# Substitutions in a nanobody designed against terpredoxin

The target is terpredoxin, a small iron-sulfur electron carrier from Pseudomonas. The site spans a face of its beta sheet, a short helical stretch and the adjoining loops. All structures here are models, and every effect on binding is predicted from them rather than measured.

Target sequence: MPRVVFIDEQSGEYAVDAQDGQSLMEVATQNGVPGIVAECGGSCVCATCRIEIEDAWVEIVGEANPDENDLLQSTGEPMTAGTRLSCQVFIDPSMDGLIVRVPLPA

Starting nanobody: QVQLQESGGGLVQPGGSLRLSCAASGSTLSNSYLGWYRQVPGKERELVATITPDGTPRFADSARGRFTISRGNAKNTVYLQMNNLKPEDTAVYYCWSLPVEESRSITWGQGTQVTVSS

Predicted starting complex, target first:
Amino acid sequence: MPRVVFIDEQSGEYAVDAQDGQSLMEVATQNGVPGIVAECGGSCVCATCRIEIEDAWVEIVGEANPDENDLLQSTGEPMTAGTRLSCQVFIDPSMDGLIVRVPLPA
Amino acid sequence: QVQLQESGGGLVQPGGSLRLSCAASGSTLSNSYLGWYRQVPGKERELVATITPDGTPRFADSARGRFTISRGNAKNTVYLQMNNLKPEDTAVYYCWSLPVEESRSITWGQGTQVTVSS
């Protein structure tokens, strides 16, 4: 089972076990990671769904498709190559040890 | 409860090399995710390198090709070999560990200063 680390600059680090095929949003909400809640239901853009993939994993996780990019850009917040919606990133075995930053609330 | 202590930092000229060590006490590192972060004053910590319990390394773009991470499980230590150092590598380097046990938090070391200056 891939182990995922969520880093919240204010609340600390949360290491949780994930199953292949789960979204990062599902992993976080099922494990009580603060700053990521299920309010969006995986279908919309909200501050609690936005995450930053650590640079070392961006290549493995892959880039957002155009629809996800449009949603991310609609928030008006700065984007990097690692900016993703947590509901759109799905765990697979190559992601063992994945580190994800939970950004500060807007 | 594991405790981590970094060593090997110091002052080095551009193009030089340093090897950082992080020794653990209180528990073994053999079944832990290990890594190095660095922090420049006034900036957030940034990932440098990680290594899984089975030895798969990952590197930030800034480190790829210049740094190597390795496990010394028999010595309960993780290493960061830094080559071709540049002034922008100047930072406090922290090792960290994440055991595969029930713990949900990362253990951080105290930090070691690396200064790359002409």

Numbering is sequential along each chain, with no antibody scheme applied. The target's strands contribute Arg3, Val5, Glu13, Ala15 and Ile99, its helical stretch Ala56, Trp57 and Ile60, and its loops Glu54 and Ser94 to Gly97.

Each step makes substitutions in the nanobody and compares the variant with the parent, the best design so far. A variant replaces the parent only when predicted to bind better.

## Step 1: Pro99Ser, Glu101Asp, Glu102Tyr, Ser105Pro

In CDR3, Pro99 grazes target Arg3 and the Glu101 backbone hydrogen-bonds to it. Ser105 brushes target Glu13, while Glu102 has no steady partner.

If these substitutions were made, binding would be expected to be compromised. The variant finds no reliable placement on the target. Moving a proline may reshape the loop, but no single change can be blamed.

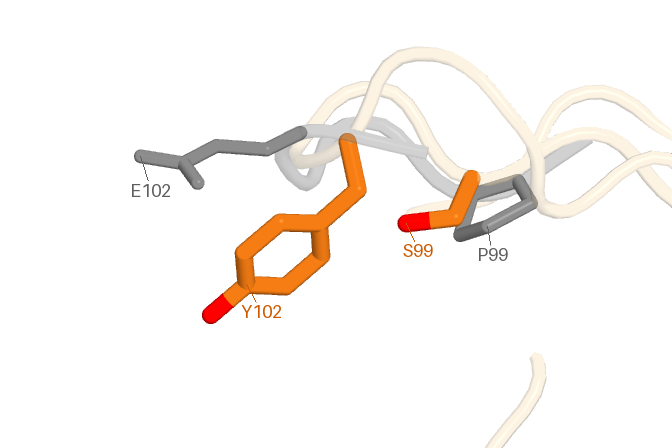
Glu102Tyr and Pro99Ser overlaid on the parent's pose, with old side chains gray and new ones orange; target residues, blue in close-ups, are too distant to appear. In every panel, a dashed line is a polar contact in that particular model; only those that persist from model to model count as bonds in the text.

## Step 2: Arg58Ile

Arg58, in CDR2, rests against target Trp57 and Ile60.

Checked in silico, this looks like a downgrade. Ile58 keeps both contacts and adds target Ala56, and the binder's Leu47 backbone gains a hydrogen bond to target Glu54. These contacts do not explain the decline.

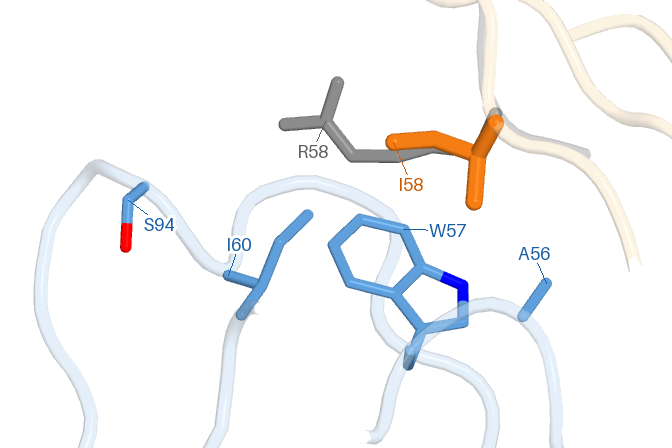
Arg58Ile with target Ala56, Trp57, Ile60 and Ser94.

## Step 3: Ser105Arg

Ser105, in CDR3, only skims target Glu13.

The variant is predicted to bind about as well as the parent, which stays. Arg105 makes no lasting contact, so a positive charge near that glutamate apparently adds little here.

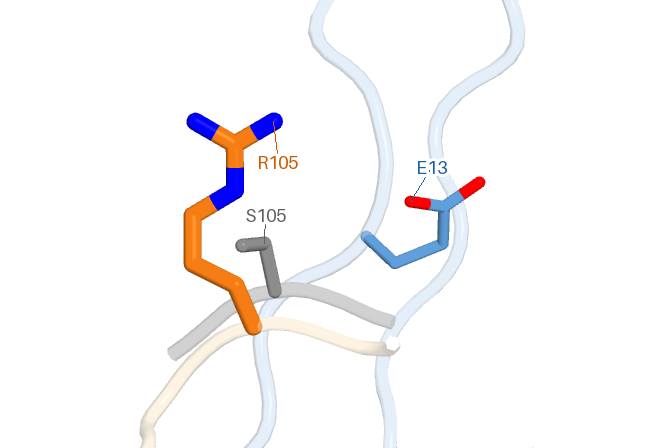
Ser105Arg with target Glu13.

## Step 4: Leu29Ile, Thr50Glu, Thr56Arg, Val100Asn

Leu29 (CDR1) and Thr56 (CDR2) have no steady target contacts. Thr50 (CDR2) lightly touches target Trp57 and Ile99, and Val100 (CDR3) grazes target Arg3.

If these were made, binding would be expected to improve, so this variant becomes the parent. Glu50 hydrogen-bonds to target Trp57 and lies against Gly97. Arg56 just reaches target Pro93 and Ser94, while contacts at binder positions 29 and 100 are unchanged. Binder Leu47 and Arg58 also gain hydrogen bonds, to target Glu54 and the Ala56 backbone respectively.

A carboxylate suits the tryptophan's ring NH, making Glu50 a plausible contributor, though this step does not isolate it.

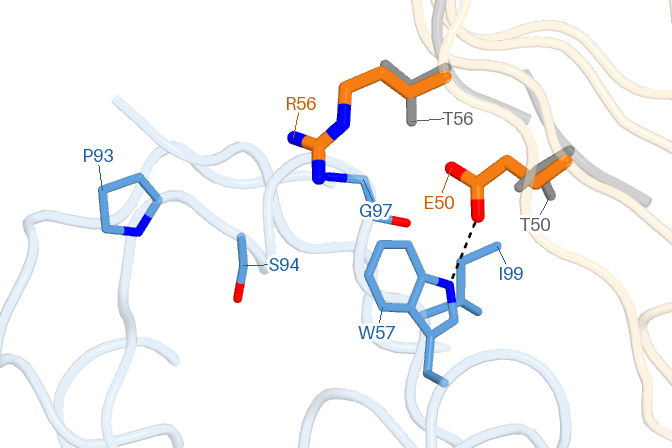
Thr50Glu and Thr56Arg with target Trp57, Pro93, Ser94, Gly97 and Ile99.

## Step 5: Glu50Asp, Trp96Ile, Ser103Glu, Arg104Ile

Glu50 bonds to target Trp57. In CDR3, Trp96 covers target Ile99, the Ser103 backbone bonds to target Arg3, and Arg104 bonds to the backbones of target Ala15 and Asn31.

In silico, this set looks like a major downgrade, with no dependable pose. Aspartate has less reach than glutamate and isoleucine less surface than tryptophan, so several contacts may weaken together.

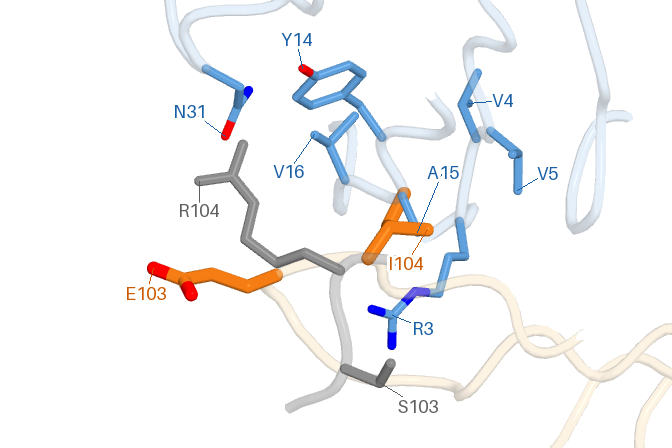
Arg104Ile and Ser103Glu overlaid on the parent's pose, with target Arg3, Val5, Ala15 and Asn31.

## Step 6: Arg58Ile

In the current parent, Arg58 lies against target Trp57 and Ile60 and hydrogen-bonds to the Ala56 backbone.

The variant is predicted to bind more tightly than the parent and is carried forward. Ile58 gives up the hydrogen bond but packs against all three residues. Binder Arg56 gains a bond to the target Ser94 backbone, while binder Asp61 sits near the like-charged target Glu59.

Isoleucine suits this nonpolar patch, yet it fared worse in step 2. Its benefit evidently depends on the step 4 changes, perhaps on having Glu50 and Arg56 nearby.

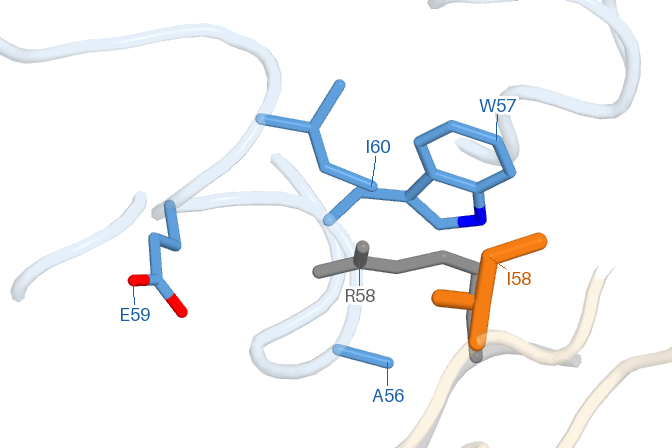
Arg58Ile with target Ala56, Trp57, Glu59 and Ile60.

## Step 7: Glu50Thr, Ile58Arg, Asn100Val, Ser105Tyr

Glu50 and Ile58 both engage target Trp57, Asn100 grazes target Arg3, and Ser105 has no steady partner.

If these were made, binding would be expected to suffer. Thr50 loses the Trp57 bond, Arg58 loses the Ala56 packing, and Tyr105 finds no partner. Binder Leu47 and Arg56 lose their bonds to target Glu54 and Ser94. A Val100 backbone bond to target Arg3 and an Arg56 salt bridge to target Asp96 apparently do not compensate.

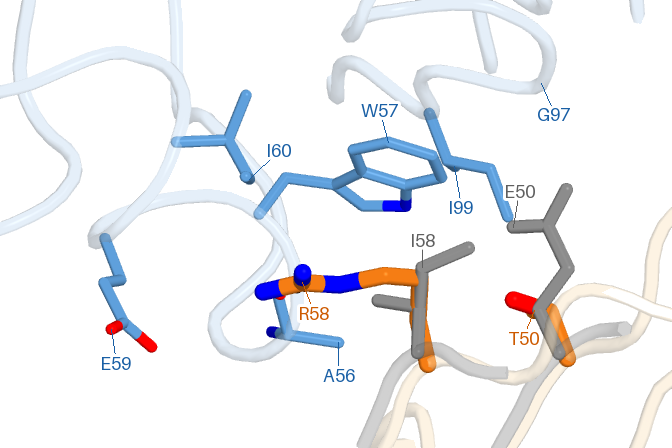
Ile58Arg and Glu50Thr with target Ala56, Trp57, Ile60 and Gly97.

## Step 8: Tyr33Arg, Thr52Ser, Pro99Tyr, Arg104Leu

Tyr33, in CDR1, nestles against target Arg3, Asp96 and Gly97 and hydrogen-bonds to Asp96, which Thr52 (CDR2) brushes. The Pro99 and Arg104 backbones bond to target Arg3 and Ala15, respectively.

Checked computationally, this looks like a severe downgrade, and no convincing complex emerges. Losing the tyrosine ring and putting a positive charge near target Arg3 are possible causes among several.

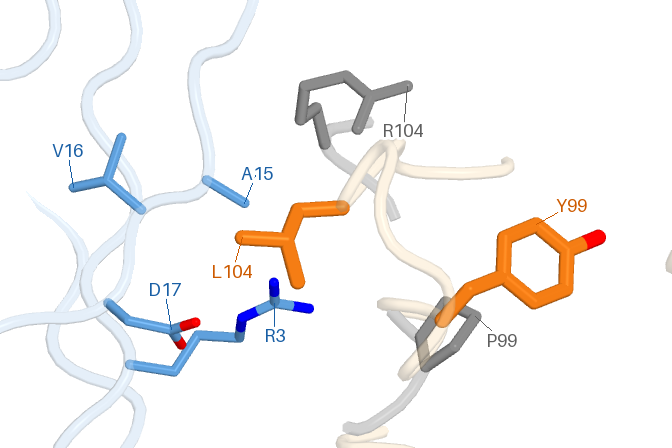
Arg104Leu and Pro99Tyr overlaid on the parent's pose, with target Arg3, Ala15, Val16 and Asp17.

## Step 9: Glu50Thr, Ile58Arg, Leu98Val, Asn100Val

Glu50 and Ile58 hold target Trp57. In CDR3, Leu98 rests on target Ala15 and Asn100 skims target Arg3.

The variant is predicted to bind less tightly than the parent. Val98 contacts target Val5 instead, and Arg58 bonds to the target Ala56 backbone. The Trp57 hydrogen bond disappears, binder Tyr37 and Leu47 lose contacts with target Glu54, and Arg56 trades target Ser94 for Asp96. A looser hold around the helical stretch may be responsible.

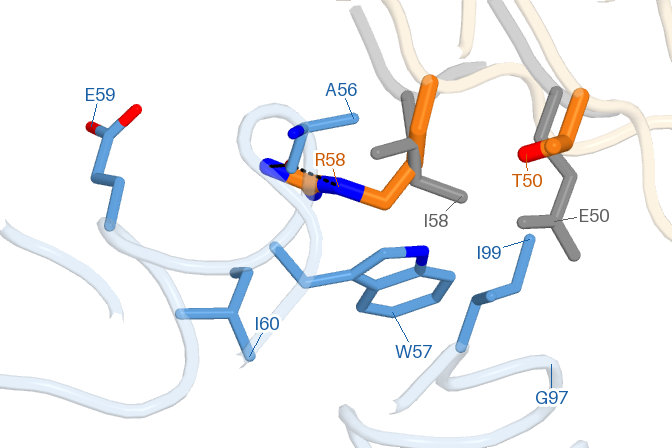
Ile58Arg and Glu50Thr with target Ala56, Trp57, Gly97 and Ile99.

## Step 10: Ile58Arg, Leu98Val, Asn100Val, Glu102Tyr

Ile58 covers target Ala56, Trp57 and Ile60, and Leu98 meets target Ala15. Asn100 and Glu102 lie at the fringe of target Arg3.

If these were made, predicted binding would be badly compromised; the model cannot place the variant reliably. Step 9 kept a pose with three of these changes, which casts suspicion on Tyr102, although binder position 50 also differs.

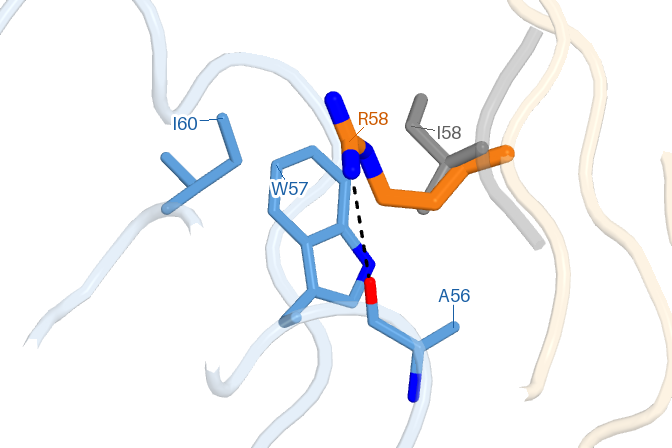
Ile58Arg with target Ala56, Trp57 and Ile60.

## Step 11: Tyr33Phe, Glu50Asp, Phe59Asp, Pro99Ile

Tyr33, Glu50 and the Pro99 backbone hydrogen-bond to target Asp96, Trp57 and Arg3, respectively. Phe59, in CDR2, grazes target Ala56.

In silico, this looks like a steep downgrade, with no trustworthy pose. Phenylalanine lacks the bonding hydroxyl, Asp50 may fall short of the tryptophan, and Asp59 adds negative charge near an acidic part of the target. Their effects cannot be separated.

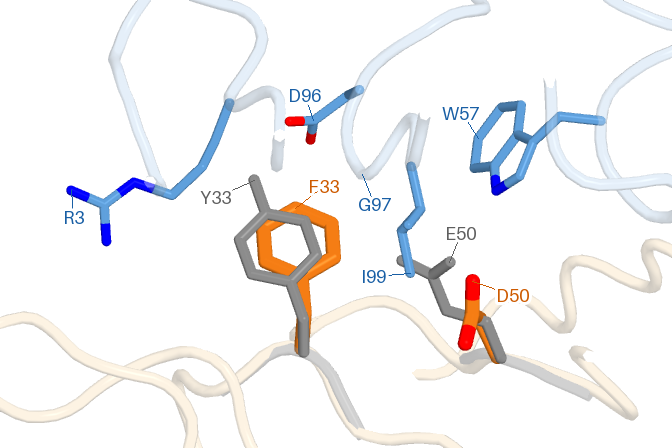
Tyr33Phe and Glu50Asp overlaid on the parent's pose, with target Arg3, Trp57, Asp96 and Gly97.

## Step 12: Arg56His, Ile58Val, Leu98Met, Arg104His

Arg56 and Arg104 bond to the target backbone at Ser94 and Ala15, respectively. Ile58 lies on the Trp57 patch, and Leu98 on target Ala15.

The variant is expected to bind far less tightly than the parent, and its position on the target is unresolved. Three side chains become shorter, which may loosen CDR2 and CDR3 at once.

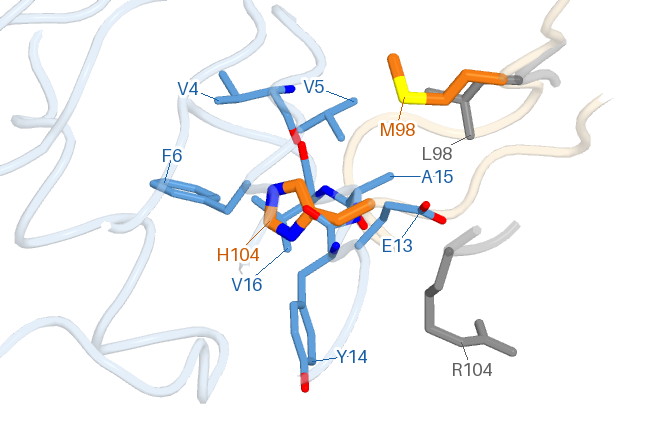
Arg104His and Leu98Met overlaid on the parent's pose, with target Val5, Glu13, Tyr14 and Ala15.

## Step 13: Tyr33Met

Tyr33 sits against target Arg3, Asp96 and Gly97, hydrogen-bonding to Asp96.

If this substitution were made, predicted binding would be severely compromised. It is enough by itself to leave no credible pose. Methionine has neither the flat ring nor the hydroxyl, suggesting that this spot needs one or both. The arginine and phenylalanine variants fit that reading, though they carry other changes.

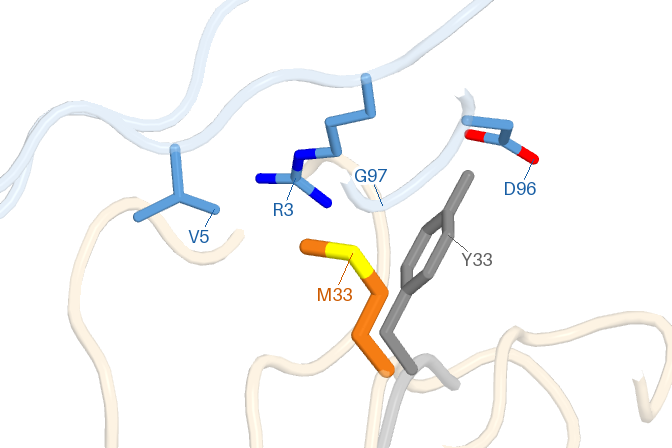
Tyr33Met with target Arg3, Val5, Asp96 and Gly97.

## Step 14: Glu101Lys

Glu101, in CDR3, hydrogen-bonds to target Arg3 through its backbone.

Checked in silico, this looks like a wash, and the parent stays. Lys101 only brushes that arginine. Tolerating a charge reversal suggests that the glutamate side chain contributes little.

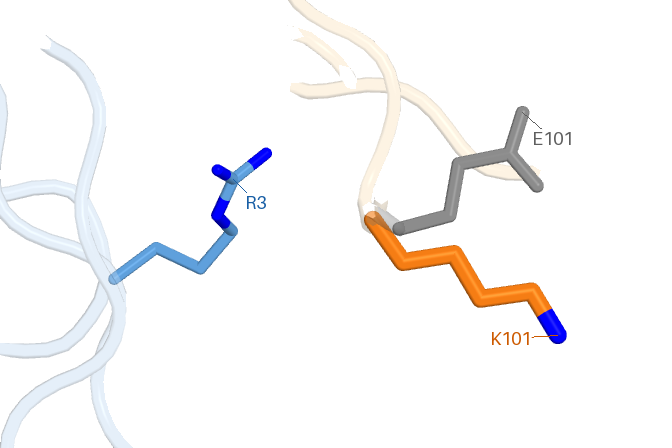
Glu101Lys with target Arg3.

## Step 15: Tyr33Phe, Pro99Ala, Ser103His, Arg104Leu

Tyr33 bonds to target Asp96. The Pro99 and Ser103 backbones bond to target Arg3, and the Arg104 backbone pairs with that of target Ala15.

The variant is predicted to bind much more weakly than the parent, with no settled pose. The missing hydroxyl may matter, but so may a reshaped CDR3.

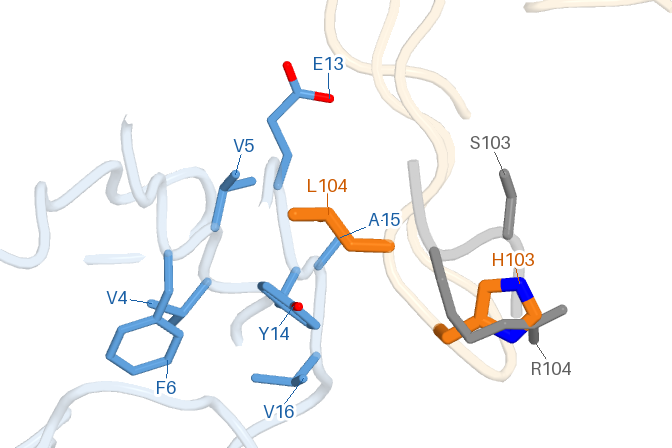
Arg104Leu and Ser103His overlaid on the parent's pose, with target Val5, Tyr14, Ala15 and Val16.

## Step 16: Glu50Thr, Ile58Arg, Pro99Ser, Asn100Ala

Glu50 and Ile58 meet target Trp57. The Pro99 backbone bonds to target Arg3, which Asn100 grazes.

If these were made, binding would be expected to weaken. Ser99 and Ala100 preserve the Arg3 contacts. As in step 9, the Trp57 and Ser94 bonds and two Glu54 contacts are lost, while binder Arg56 pairs with target Asp96. This recurring pattern points toward the shared CDR2 reversions.

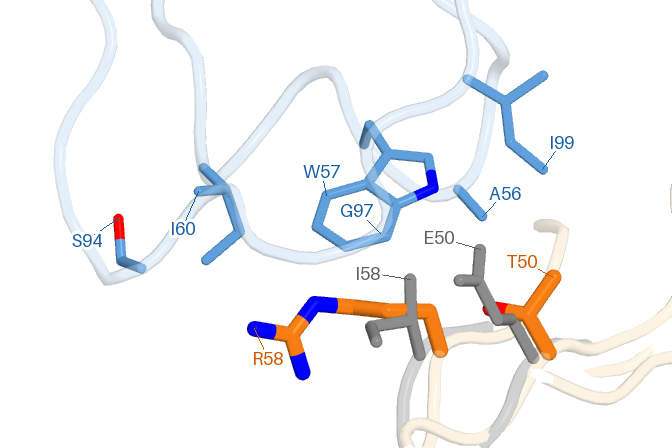
Ile58Arg and Glu50Thr with target Ala56, Trp57, Ile60 and Ser94.

## Step 17: Leu34Val, Pro99Asp, Ser103Gln, Ser105Arg

Leu34 (CDR1) and Ser105 have no steady target contacts. Pro99 and Ser103 bond to target Arg3 through their backbones.

In silico, this set looks like an upgrade, and it becomes the parent. Both backbone bonds survive, and Asp99 adds a salt bridge to target Arg3. Arg105 skims target Ser11 to Glu13, and Val34 still has no partner. Binder Arg104 gains another bond to the target Ala15 backbone, while Glu50 leaves target Gly97. The new charge pair is a plausible source of the gain, but Asp99 is not tested alone.

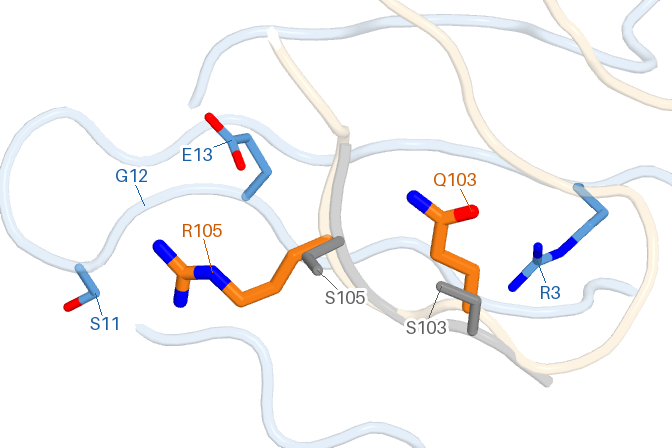
Ser103Gln and Ser105Arg with target Arg3, Ser11, Gly12 and Glu13.

## Step 18: Glu50Thr

Glu50 hydrogen-bonds to target Trp57 and packs against it.

The variant is predicted to bind far less tightly than the parent, which stays. Thr50 makes no steady contact, presumably being too short. In CDR3, the Asp99 salt bridge, the Gln103 bond to target Arg3 and the added Arg104 bond to target Ala15 also vanish. Glu50 therefore seems to steady the wider interface.

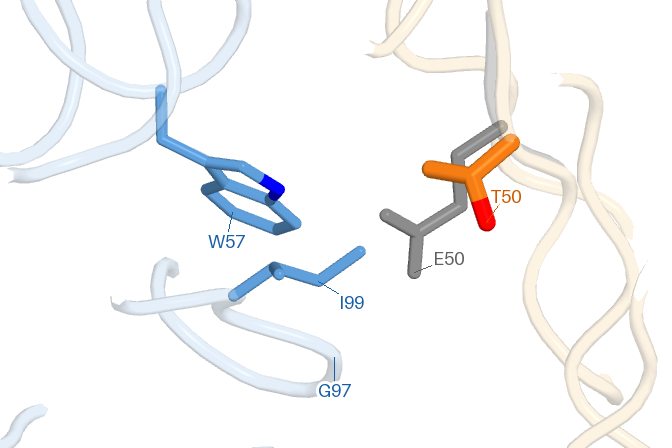
Glu50Thr with target Trp57, Gly97 and Ile99.

## The resulting design

The best design is the step 17 variant, carrying Leu29Ile, Leu34Val, Thr50Glu, Thr56Arg, Arg58Ile, Pro99Asp, Val100Asn, Ser103Gln and Ser105Arg. It is predicted to bind far better than the starting nanobody, with moderate confidence in the modelled interface.

Final nanobody: QVQLQESGGGLVQPGGSLRLSCAASGSTISNSYVGWYRQVPGKERELVAEITPDGRPIFADSARGRFTISRGNAKNTVYLQMNNLKPEDTAVYYCWSLDNEEQRRITWGQGTQVTVSS

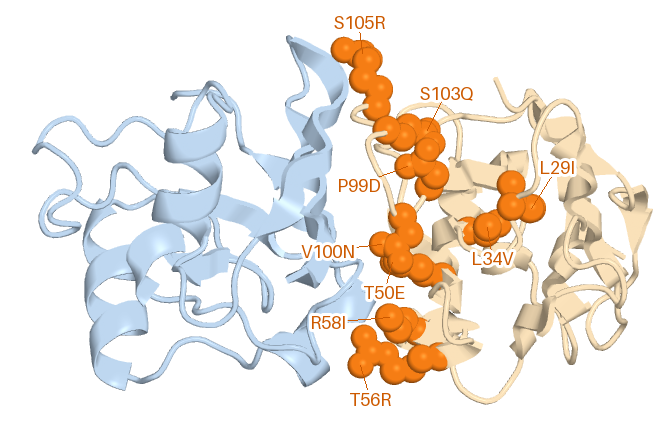
The final complex, with the target pale blue, the binder pale orange and side chains that differ from the start as orange spheres.

## What terpredoxin wants from a binder

The predictions most clearly favor two binder residues: tyrosine at 33, lying against target Arg3 and Gly97 and bonding to Asp96, and glutamate at 50, long enough to hydrogen-bond to target Trp57. They favor isoleucine at 58 against target Ala56 and Trp57, but only in the background containing Glu50 and Arg56.

With less direct support, they favor an acidic side chain at binder position 99 to pair with target Arg3, and arginines at 56 and 104 to reach the target backbone at Ser94 and Ala15. Nonpolar packing is retained throughout the successive parents, with binder Trp96 on target Ile99 and Leu98 on target Ala15. The final model also has binder Ile106 on target Val5, and framework residues Tyr37, Leu47 and Trp108 holding target Glu54 and Glu13.

The predictions argue against replacing Tyr33 or shortening Glu50. Replacing Arg104 or putting tyrosine at 102 also looks risky, though only tested alongside other changes. Single substitutions to a positive charge at binder positions 101 and 105 bring no predicted gain.